Biochemist: How can a small protein grip a surface that mixes exposed strand backbone, greasy patches and charged side chains? That is the problem at this site on a maleylacetoacetate isomerase domain-containing protein from Fungi incertae sedis.

The target: MALKLYSYYRSSCSWRVRIALNLKKIEYQIVPVNLLKNEQNSGEYSHINPSHLVPSIELKNESGQTIILGQSVAILEFLEERYNNVPLLPKDLIKRAKVREIVQMIASDIQPIQNLRVLNEVEVEKKNEWGSFWINKGFEAIEQVLTQSSGLYCVGDDITMADVLLVPQVYNAERFSVDMNKFPKIKSINERLCRIDAFSIAHPKNQPDCPIEIK

The starting 72-residue minibinder: MKIKITEKGAKIELEKNGKKYYAKMIKFSDTNFFVQFSDGKGKIYVQWVDAKDFEDAFKKFLEIIEKQVENN

In silico complex, binder last:
């Protein structure tokens, strides 16, 4: 029974879940939710996610009950526990905690303050400056953490959940005109990750709900 | 049926019983292929098929499509 992913192609949080599903080779149905048409506020989607956000997943458990989960990081943690293949969290306690630290620096400190619903409360001519400022602050801290944690990727030489969140956040940074040359470790790790098929296939331009003129 | 070769695989258009089916197929490894397809009712699925080459992956994709048609 295929898992349903409620997703908007350009949503960075939806992108996180697409990457993880692809890395773990978990079958899924794509259910587009068009944020520009306010479909997240529809009566139908409100029953799926009362926060009116993407992503959400829907699946049936072994007893046939429908399980619905929102919040991309909670979904990623669920996938880690439900599926044993391609782990995104290391077994070592300290490395595992370091992965989660970087995850939360993105998920709690950066993305929410620059997401669509917050940007809608910022004057149009100030939106780029707003996003750029907060992403720069977050990336300064992450770059420093990476001096101690990184190898080929955010934590050591294996792909982790931190990498899954990093790539969509760099895309957002570039959209807000952040100079990625200020963050050489983030930049280098992102470039390596973007060459991996599971990451590139999850890119917004490769999603079925991406408008044809952008593809 | 139309098959368009792409940089990383193939795009497939298939028409059966007046319904159009679309698929994108990409080699993931020596033994595995990514398959994204529409079932003709606007539902979009992503699967991975164990396959030794493109021909094997395509045959297995056709079996998936046949089951979808039978269950519709």
């Amino acid at each position: 029974m295929a898992l349903k992913l409620y997703s908007y192609y350009r949503s960075s949080c939806s992108w996180r879940v697409r990457i993880a599903l692809n890395l773990k080779k978990i079958e899924y149905q794509i259910v587009p939710v068009n944020l520009l048409k306010n479909e997240q506020n529809s009566g139908e989607y409100s029953h799926i996610n009362p926060s009116h956000l993407v992503p959400s997943i829907e699946l049936k458990n072994e007893s046939g009950q429908t399980i619905i989960l929102g919040q991309s990081v909670a979904i990623l943690e669920f996938l880690e526990e439900r599926y044993n293949n391609v782990p995104l969290l290391p077994k070592d306690l300290i490395k595992r905690a370091k992965v989660r630290e970087i995850v939360q620096m993105i998920a709690s400190d950066i993305q929410p303050i620059q997401n669509l619903r917050v940007l809608n409360e910022v004057e149009v001519e100030k939106k780029n400056e707003w996003g750029s400022f907060w992403i720069n602050k977050g990336f300064e801290a992450i770059e420093q953490v990476l001096t101690q944690s990184s190898g080929l990727y955010c934590v050591g030489d294996d792909i982790t959940m931190a990498d899954v969140l990093l790539v969509p956040q760099v895309y957002n940074a570039e959209r807000f005109s952040v100079d990625m040359n200020k963050f050489p470790k983030i930049k280098s790790i992102n470039e390596r990750l973007c060459r991996i098929d599971a990451f590139s296939i999850a890119h917004p331009k490769n999603q079925p709900d991406c408008p044809i003129e952008i593809k | 049926m139309k098959i368009k070769i792409t940089e990383k695989g193939a795009k497939i258009e298939l028409e059966k019983n007046g319904k159009k089916y679309y698929a994108k197929m990409i080699k993931f490894s020596d033994t595995n292929f990514f398959v994204q397809f529409s079932d003709g009712k606007g539902k979009i699925y992503v699967q991975w098929v164990d396959a030794k080459d493109f021909e094997d992956a395509f045959k297995k994709f056709l079996e998936i499509i046949e089951k979808q048609v039978e269950n519709n």

Structural biologist: All structures and binding effects here are computed and would need experimental confirmation. The binder's fifth strand pairs with the target's Tyr28–Ile30 strand, while its third and fourth cover a neighbouring helix and loops. Each variant is compared with the parent, the best design so far.

Biochemist: True or false: p.Asn32Val with p.Lys67Glu weakens binding.

Structural biologist: True, it is predicted to be far weaker. Val32 touches target Lys25 as asparagine does, and position 67 stays off the interface. Binder Lys24 loses its hydrogen bond to the target's Asn206 backbone, while binder Trp48 trades contact with target Tyr28 for a hydrogen bond to the target's Ile26 backbone. That hardly explains so large a drop.

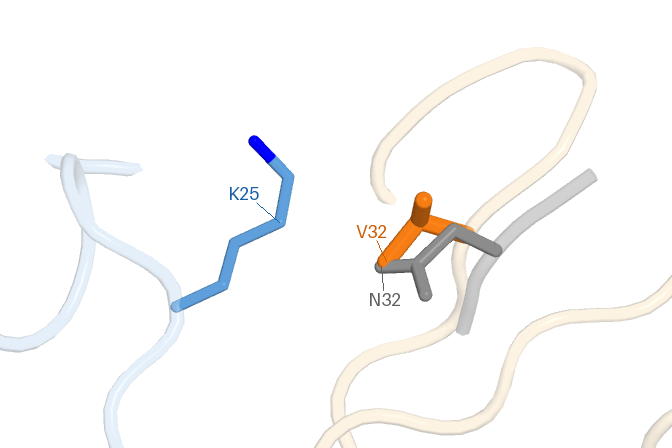
p.Asn32Val beside target Lys25, with the old side chain gray, the new orange and the target blue. Dashes in these pictures mark polar contacts in a single prediction; the text follows the consensus of the predictions, so the two can differ.

Biochemist: Assess whether p.Thr6Ser, p.Val46Met and p.Trp48Phe together damage binding.

Structural biologist: They do; predicted binding suffers. Position 6 makes no contact. Met46 additionally reaches target Pro208, but the smaller Phe48 misses target Tyr28. Binder Lys24, Gln36 and Ile44 also lose contacts, so the longer methionine or smaller ring may disturb the fit.

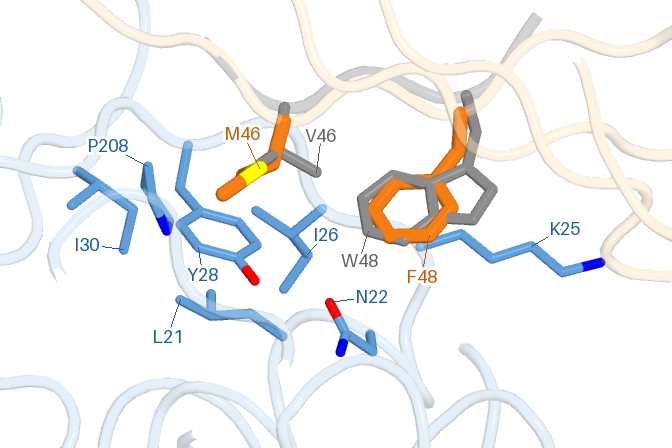
p.Trp48Phe and p.Val46Met with target Asn22, Tyr28, Ile30 and Pro208.

Biochemist: If the parent acquires p.Phe28Tyr, which way does binding move?

Structural biologist: Sharply downward, most likely, with no reliable bound structure. Binder Phe28 lies against target Lys25, Asp197, Ala198 and Ile201. Its contacts don't explain why one added hydroxyl costs so much in this parent.

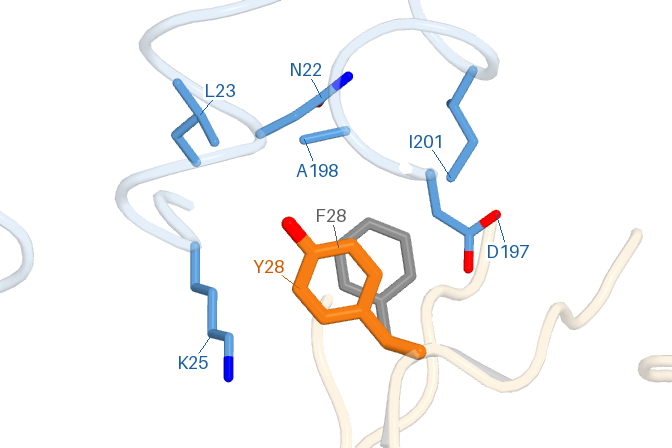
p.Phe28Tyr near target Lys25, Asp197, Ala198 and Ile201.

Biochemist: Suppose we introduce p.Lys8Val, p.Ile44Leu and p.Trp48Leu. What happens?

Structural biologist: Predicted binding weakens greatly, and the binder's placement becomes uncertain. Valine cannot keep Lys8's salt bridge to target Asp197. Leucine reshapes the side chain covering target Ile30 and Pro208, and replaces the broad ring at 48. Any of these could contribute.

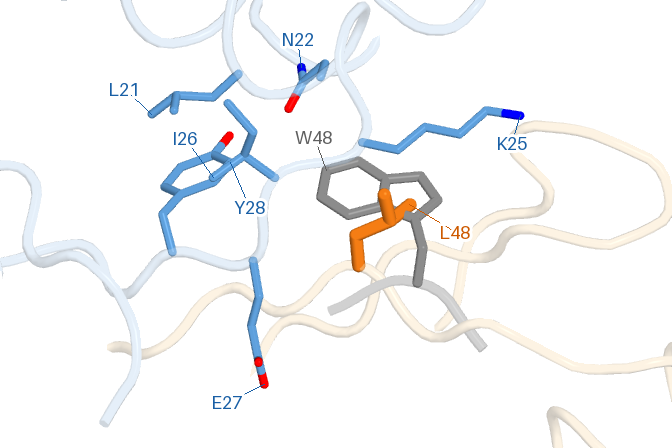
p.Trp48Leu near target Asn22, Lys25, Ile26 and Tyr28.

Biochemist: Would you keep or drop p.Phe28Tyr with p.Val46Ala?

Structural biologist: Drop it; predicted binding is far worse, with no convincing complex. Alanine offers less than Val46 to target Tyr28 and Ile30, but the tyrosine alone already sets this parent back badly.

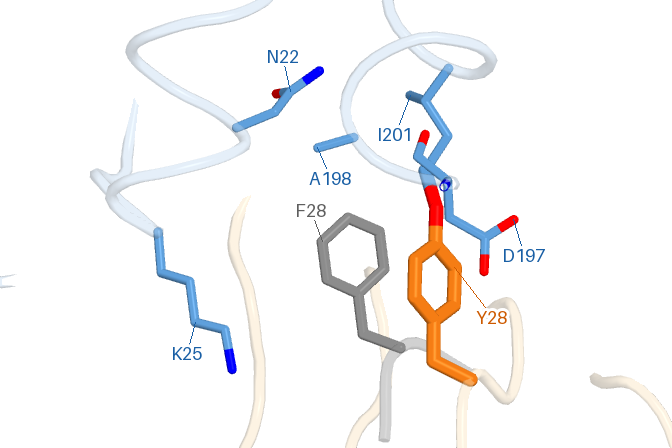
p.Phe28Tyr with target Lys25, Asp197 and Ile201.

Biochemist: Does p.Val46Ile cost us anything?

Structural biologist: Yes, some predicted binding is lost. Isoleucine keeps the backbone pairing and both neighbours, target Tyr28 and Ile30, but binder Lys24 loses its hydrogen bond. Perhaps the extra carbon nudges the sheet.

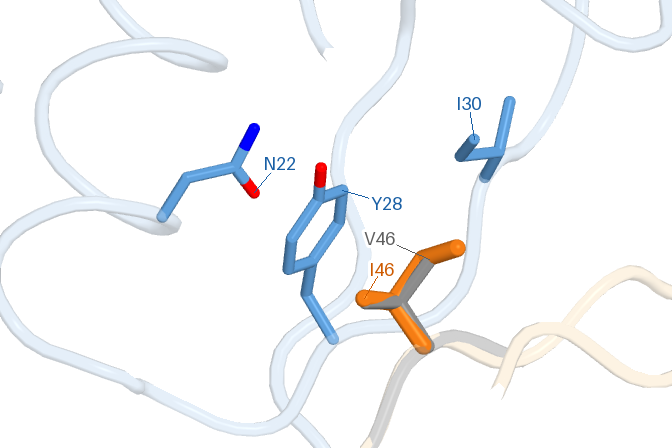
p.Val46Ile beside target Tyr28 and Ile30.

Biochemist: True or false: p.Asn72Asp weakens binding.

Structural biologist: False; predicted binding barely shifts. Neither residue at the binder's tail steadily touches the target, and the parent stays.

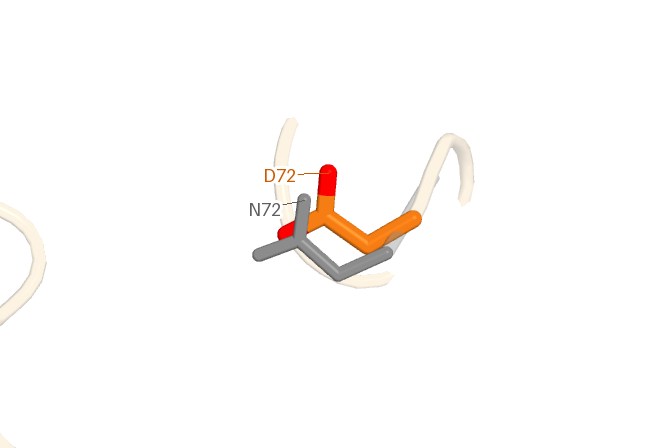
p.Asn72Asp, with no target residue close enough to draw.

Biochemist: Assess whether p.Phe28Trp, p.Phe34Leu and p.Ile44Pro damage binding.

Structural biologist: They do, severely by prediction, leaving no trustworthy arrangement. Both phenylalanines cover target Ile201, and Ile44 pairs with the backbone of target Ile30. Proline has no amide hydrogen to donate, which makes it a suspect, though not an isolated one.

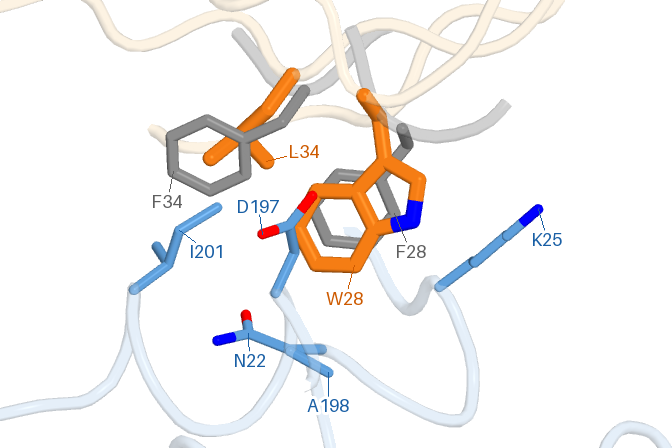
p.Phe28Trp and p.Phe34Leu near target Asp197, Ala198 and Ile201.

Biochemist: If the parent acquires p.Gln47Lys, where does binding go?

Structural biologist: Upward, most likely, and this becomes the parent. Both side chains rest against target Glu27. A positive charge beside that acid plausibly helps, although no salt bridge appears.

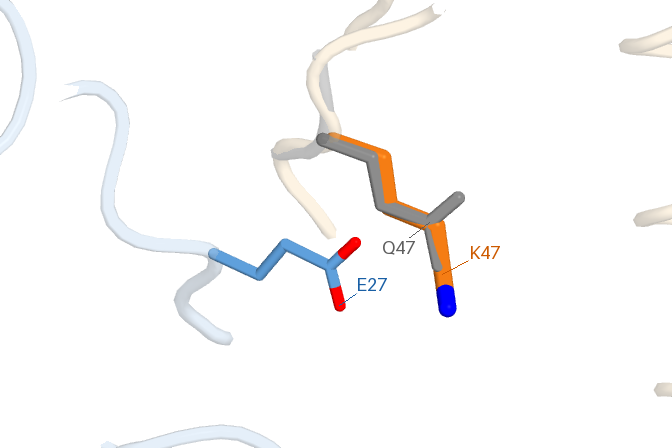
p.Gln47Lys beside target Glu27.

Biochemist: Suppose we add p.Phe28Leu, p.Lys43Asn and p.Lys67Glu?

Structural biologist: Binding would likely improve, so all three carry forward. Asn43 hydrogen-bonds to target Gln29, which lysine only grazes, and binder Asn32 now hydrogen-bonds to target Lys25. Leu28 retains only target Asp197, Glu67 touches nothing, and binder Lys8, Lys24 and Ile26 lose their contacts. The new hydrogen bonds may outweigh those losses, but no single change earns the credit.

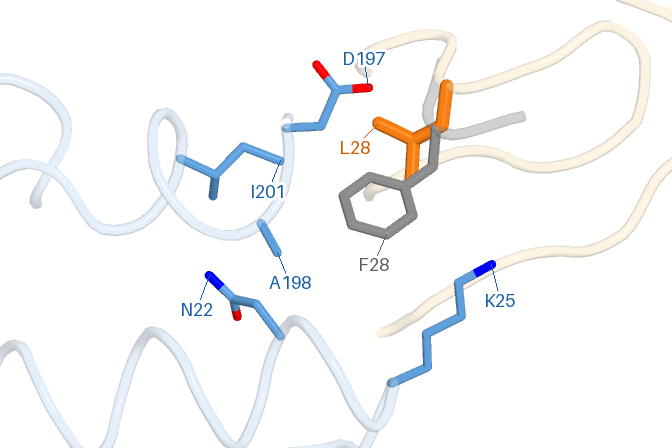
p.Phe28Leu near target Lys25, Asp197 and Ile201.

Biochemist: Keep or drop p.Ile44Gln with p.Trp48Ala?

Structural biologist: Drop it; predicted binding collapses, with no dependable docking. Ile44 covers target Ile30 and Pro208, and Trp48 covers target Asn22, Lys25 and Ile26. Stripping nonpolar surface from both ends of the strand probably unseats it.

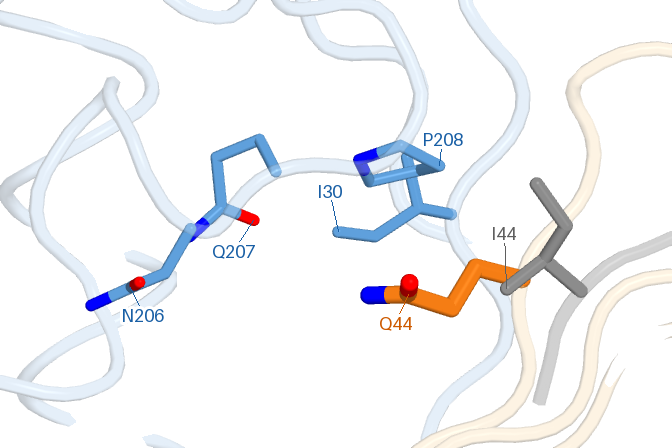
p.Ile44Gln near target Ile30 and Pro208.

Biochemist: Does p.Gly40Ser cost anything?

Structural biologist: Yes, predicted binding falls. Neither residue contacts the target, yet binder Val46 loses target Ile30. The loop may need glycine's backbone freedom to position the strand.

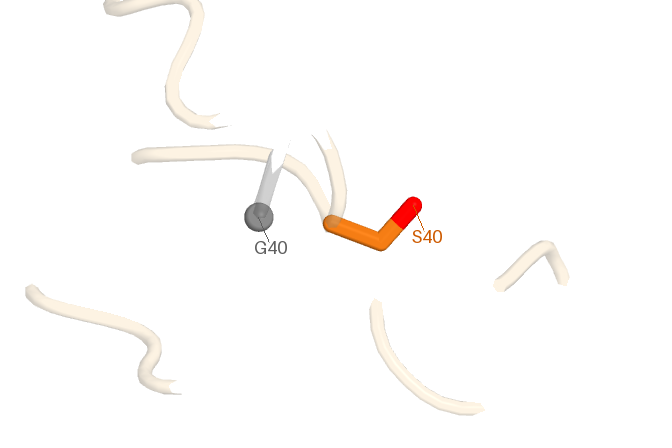
p.Gly40Ser, with no target residue near enough to show.

Biochemist: True or false: p.Leu28Ile with p.Asn32Ile weakens binding.

Structural biologist: False; predicted binding hardly moves, so the parent stays. Ile28 still touches target Asp197, and Ile32 lies against target Lys25 without asparagine's hydrogen bond. Binder Lys8, Lys24 and Ile26 regain their contacts, perhaps balancing that loss.

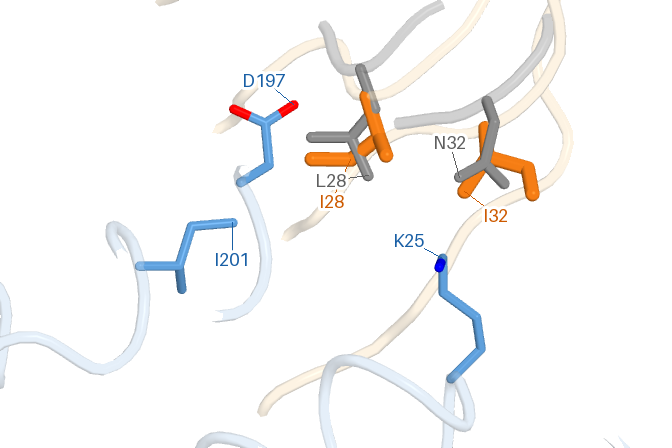
p.Leu28Ile and p.Asn32Ile with target Lys25, Asp197 and Ile201.

Biochemist: Assess whether p.Leu28Tyr with p.Asn32Val damages binding.

Structural biologist: It doesn't; predicted binding improves, giving a new parent. The ring reaches target Lys25 and Ala198 as well as Asp197. Val32 exchanges the hydrogen bond for packing against target Lys25, and binder Lys8, Lys24 and Ile26 recover their partners. Both residues appear in much poorer variants of the starting design, so their value seems to depend on each other or on the intervening changes.

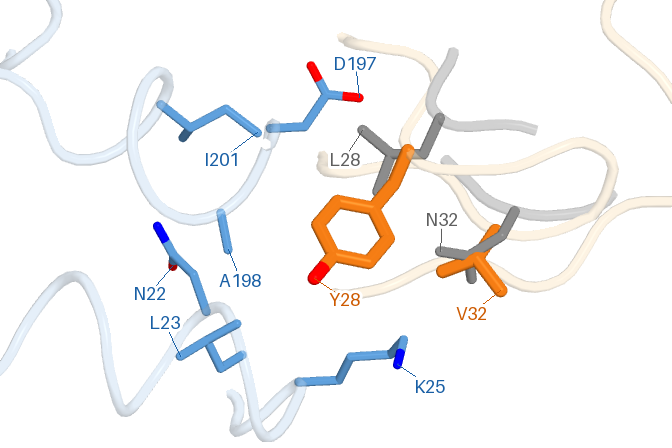
p.Leu28Tyr and p.Asn32Val with target Lys25, Asp197 and Ala198.

Biochemist: If the parent acquires p.Lys24Tyr, p.Lys47Met and p.Trp48Gln, which way does binding move?

Structural biologist: Steeply downward, most likely, with no credible bound structure. Together they remove the amine bonded to target Asn206, the charge beside target Glu27, and the ring that hydrogen-bonds to target Ile26. Their shares can't be separated.

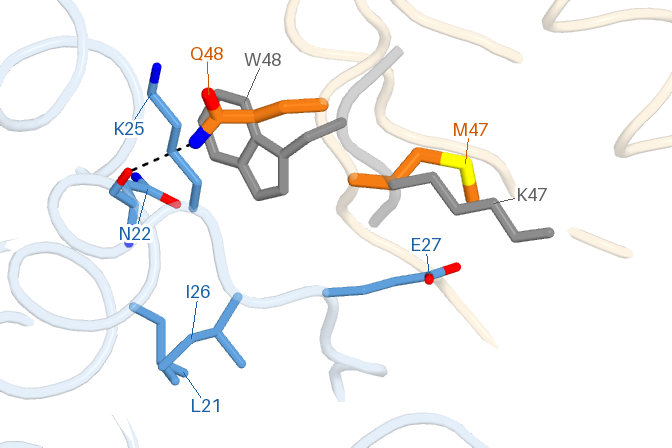
p.Trp48Gln and p.Lys47Met near target Lys25, Ile26 and Glu27.

Biochemist: Suppose we introduce p.Ile44Asn, p.Val46Ala and p.Trp48Tyr?

Structural biologist: Binding would probably weaken greatly, and no placement is convincing. All three parent residues press on the target, between Asn22 and Ile30. The replacements are smaller or more polar, and likely cover that stretch poorly.

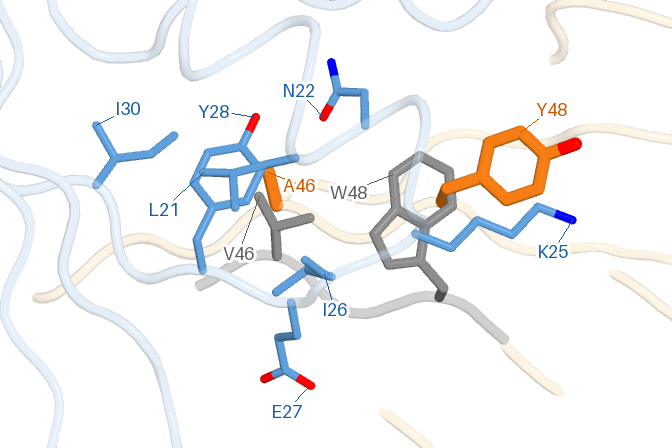
p.Trp48Tyr and p.Val46Ala near target Ile26, Tyr28 and Ile30.

Biochemist: Keep or drop p.Tyr45Trp?

Structural biologist: Drop it; predicted binding suffers badly. Tryptophan keeps target Gln29 and adds target Ala2, while binder Ile44 reaches target Pro32. But binder Asn43 loses its hydrogen bond and binder Val46 loses target Ile30, suggesting the bulkier ring shifts the strand.

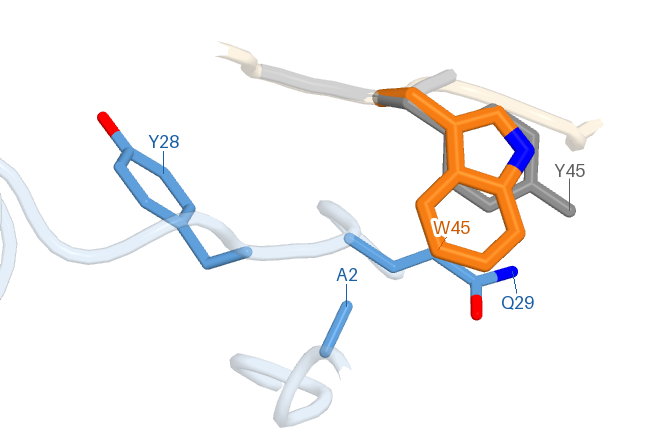
p.Tyr45Trp with target Ala2 and Gln29.

Biochemist: Does p.Val46Ala alone cost anything?

Structural biologist: Yes, a large predicted loss. Alanine still pairs with and touches target Tyr28 but cannot reach target Ile30. Binder Lys8's salt bridge and Trp48's hydrogen bond go too. With isoleucine also worse, valine's size seems to fit best.

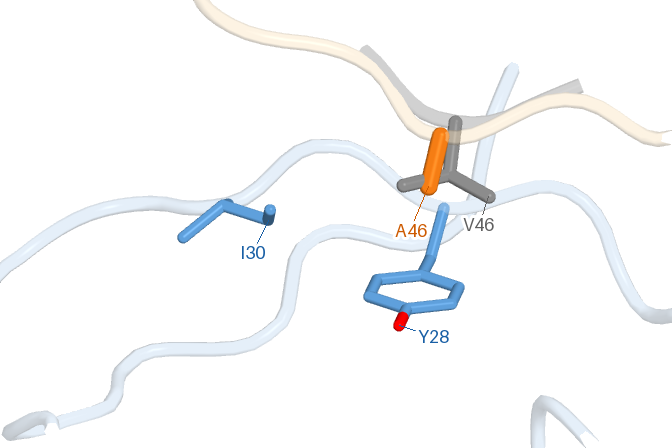
p.Val46Ala beside target Tyr28 and Ile30.

Biochemist: Which design comes out best overall?

Structural biologist: The one carrying p.Phe28Tyr, p.Asn32Val, p.Lys43Asn, p.Gln47Lys and p.Lys67Glu. It has a confidently modelled interface and is predicted to bind far better than the start.

Its sequence: MKIKITEKGAKIELEKNGKKYYAKMIKYSDTVFFVQFSDGKGNIYVKWVDAKDFEDAFKKFLEIIEEQVENN

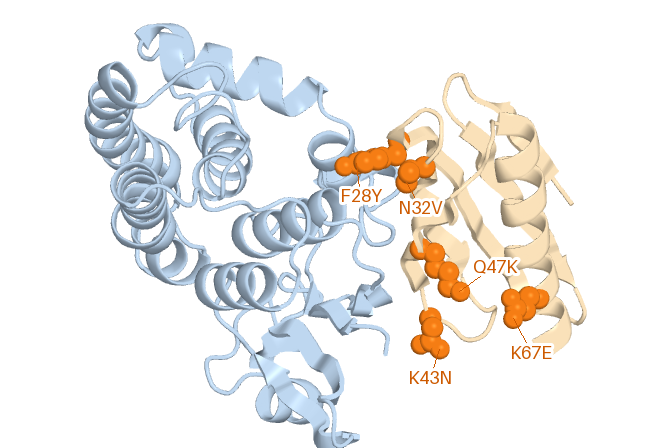
The final complex, target pale blue and binder pale orange, with side chains that differ from the start as orange spheres.

Biochemist: So what does this target want?

Structural biologist: The predictions favor a paired strand with branched nonpolar Ile44 and Val46 over target Ile30, and Trp48 against the target's Lys25–Ile26 loop. Between them, they favor Tyr45 by target Gln29 and positive Lys47 by target Glu27. Binder Tyr28 with Val32, and hydrogen-bonding Asn43, are supported only in combination. Binder Ile26 and Phe34 cover target Ile201, while Lys8 and Lys24 supply polar links to target Asp197 and Asn206.

They argue against resizing Val46, enlarging Tyr45 or putting serine at Gly40, and every variant replacing Ile44 or Trp48 fares worse, though always alongside other changes. Judge positions 28 and 32 in context, since the same residue can fare differently in another parent.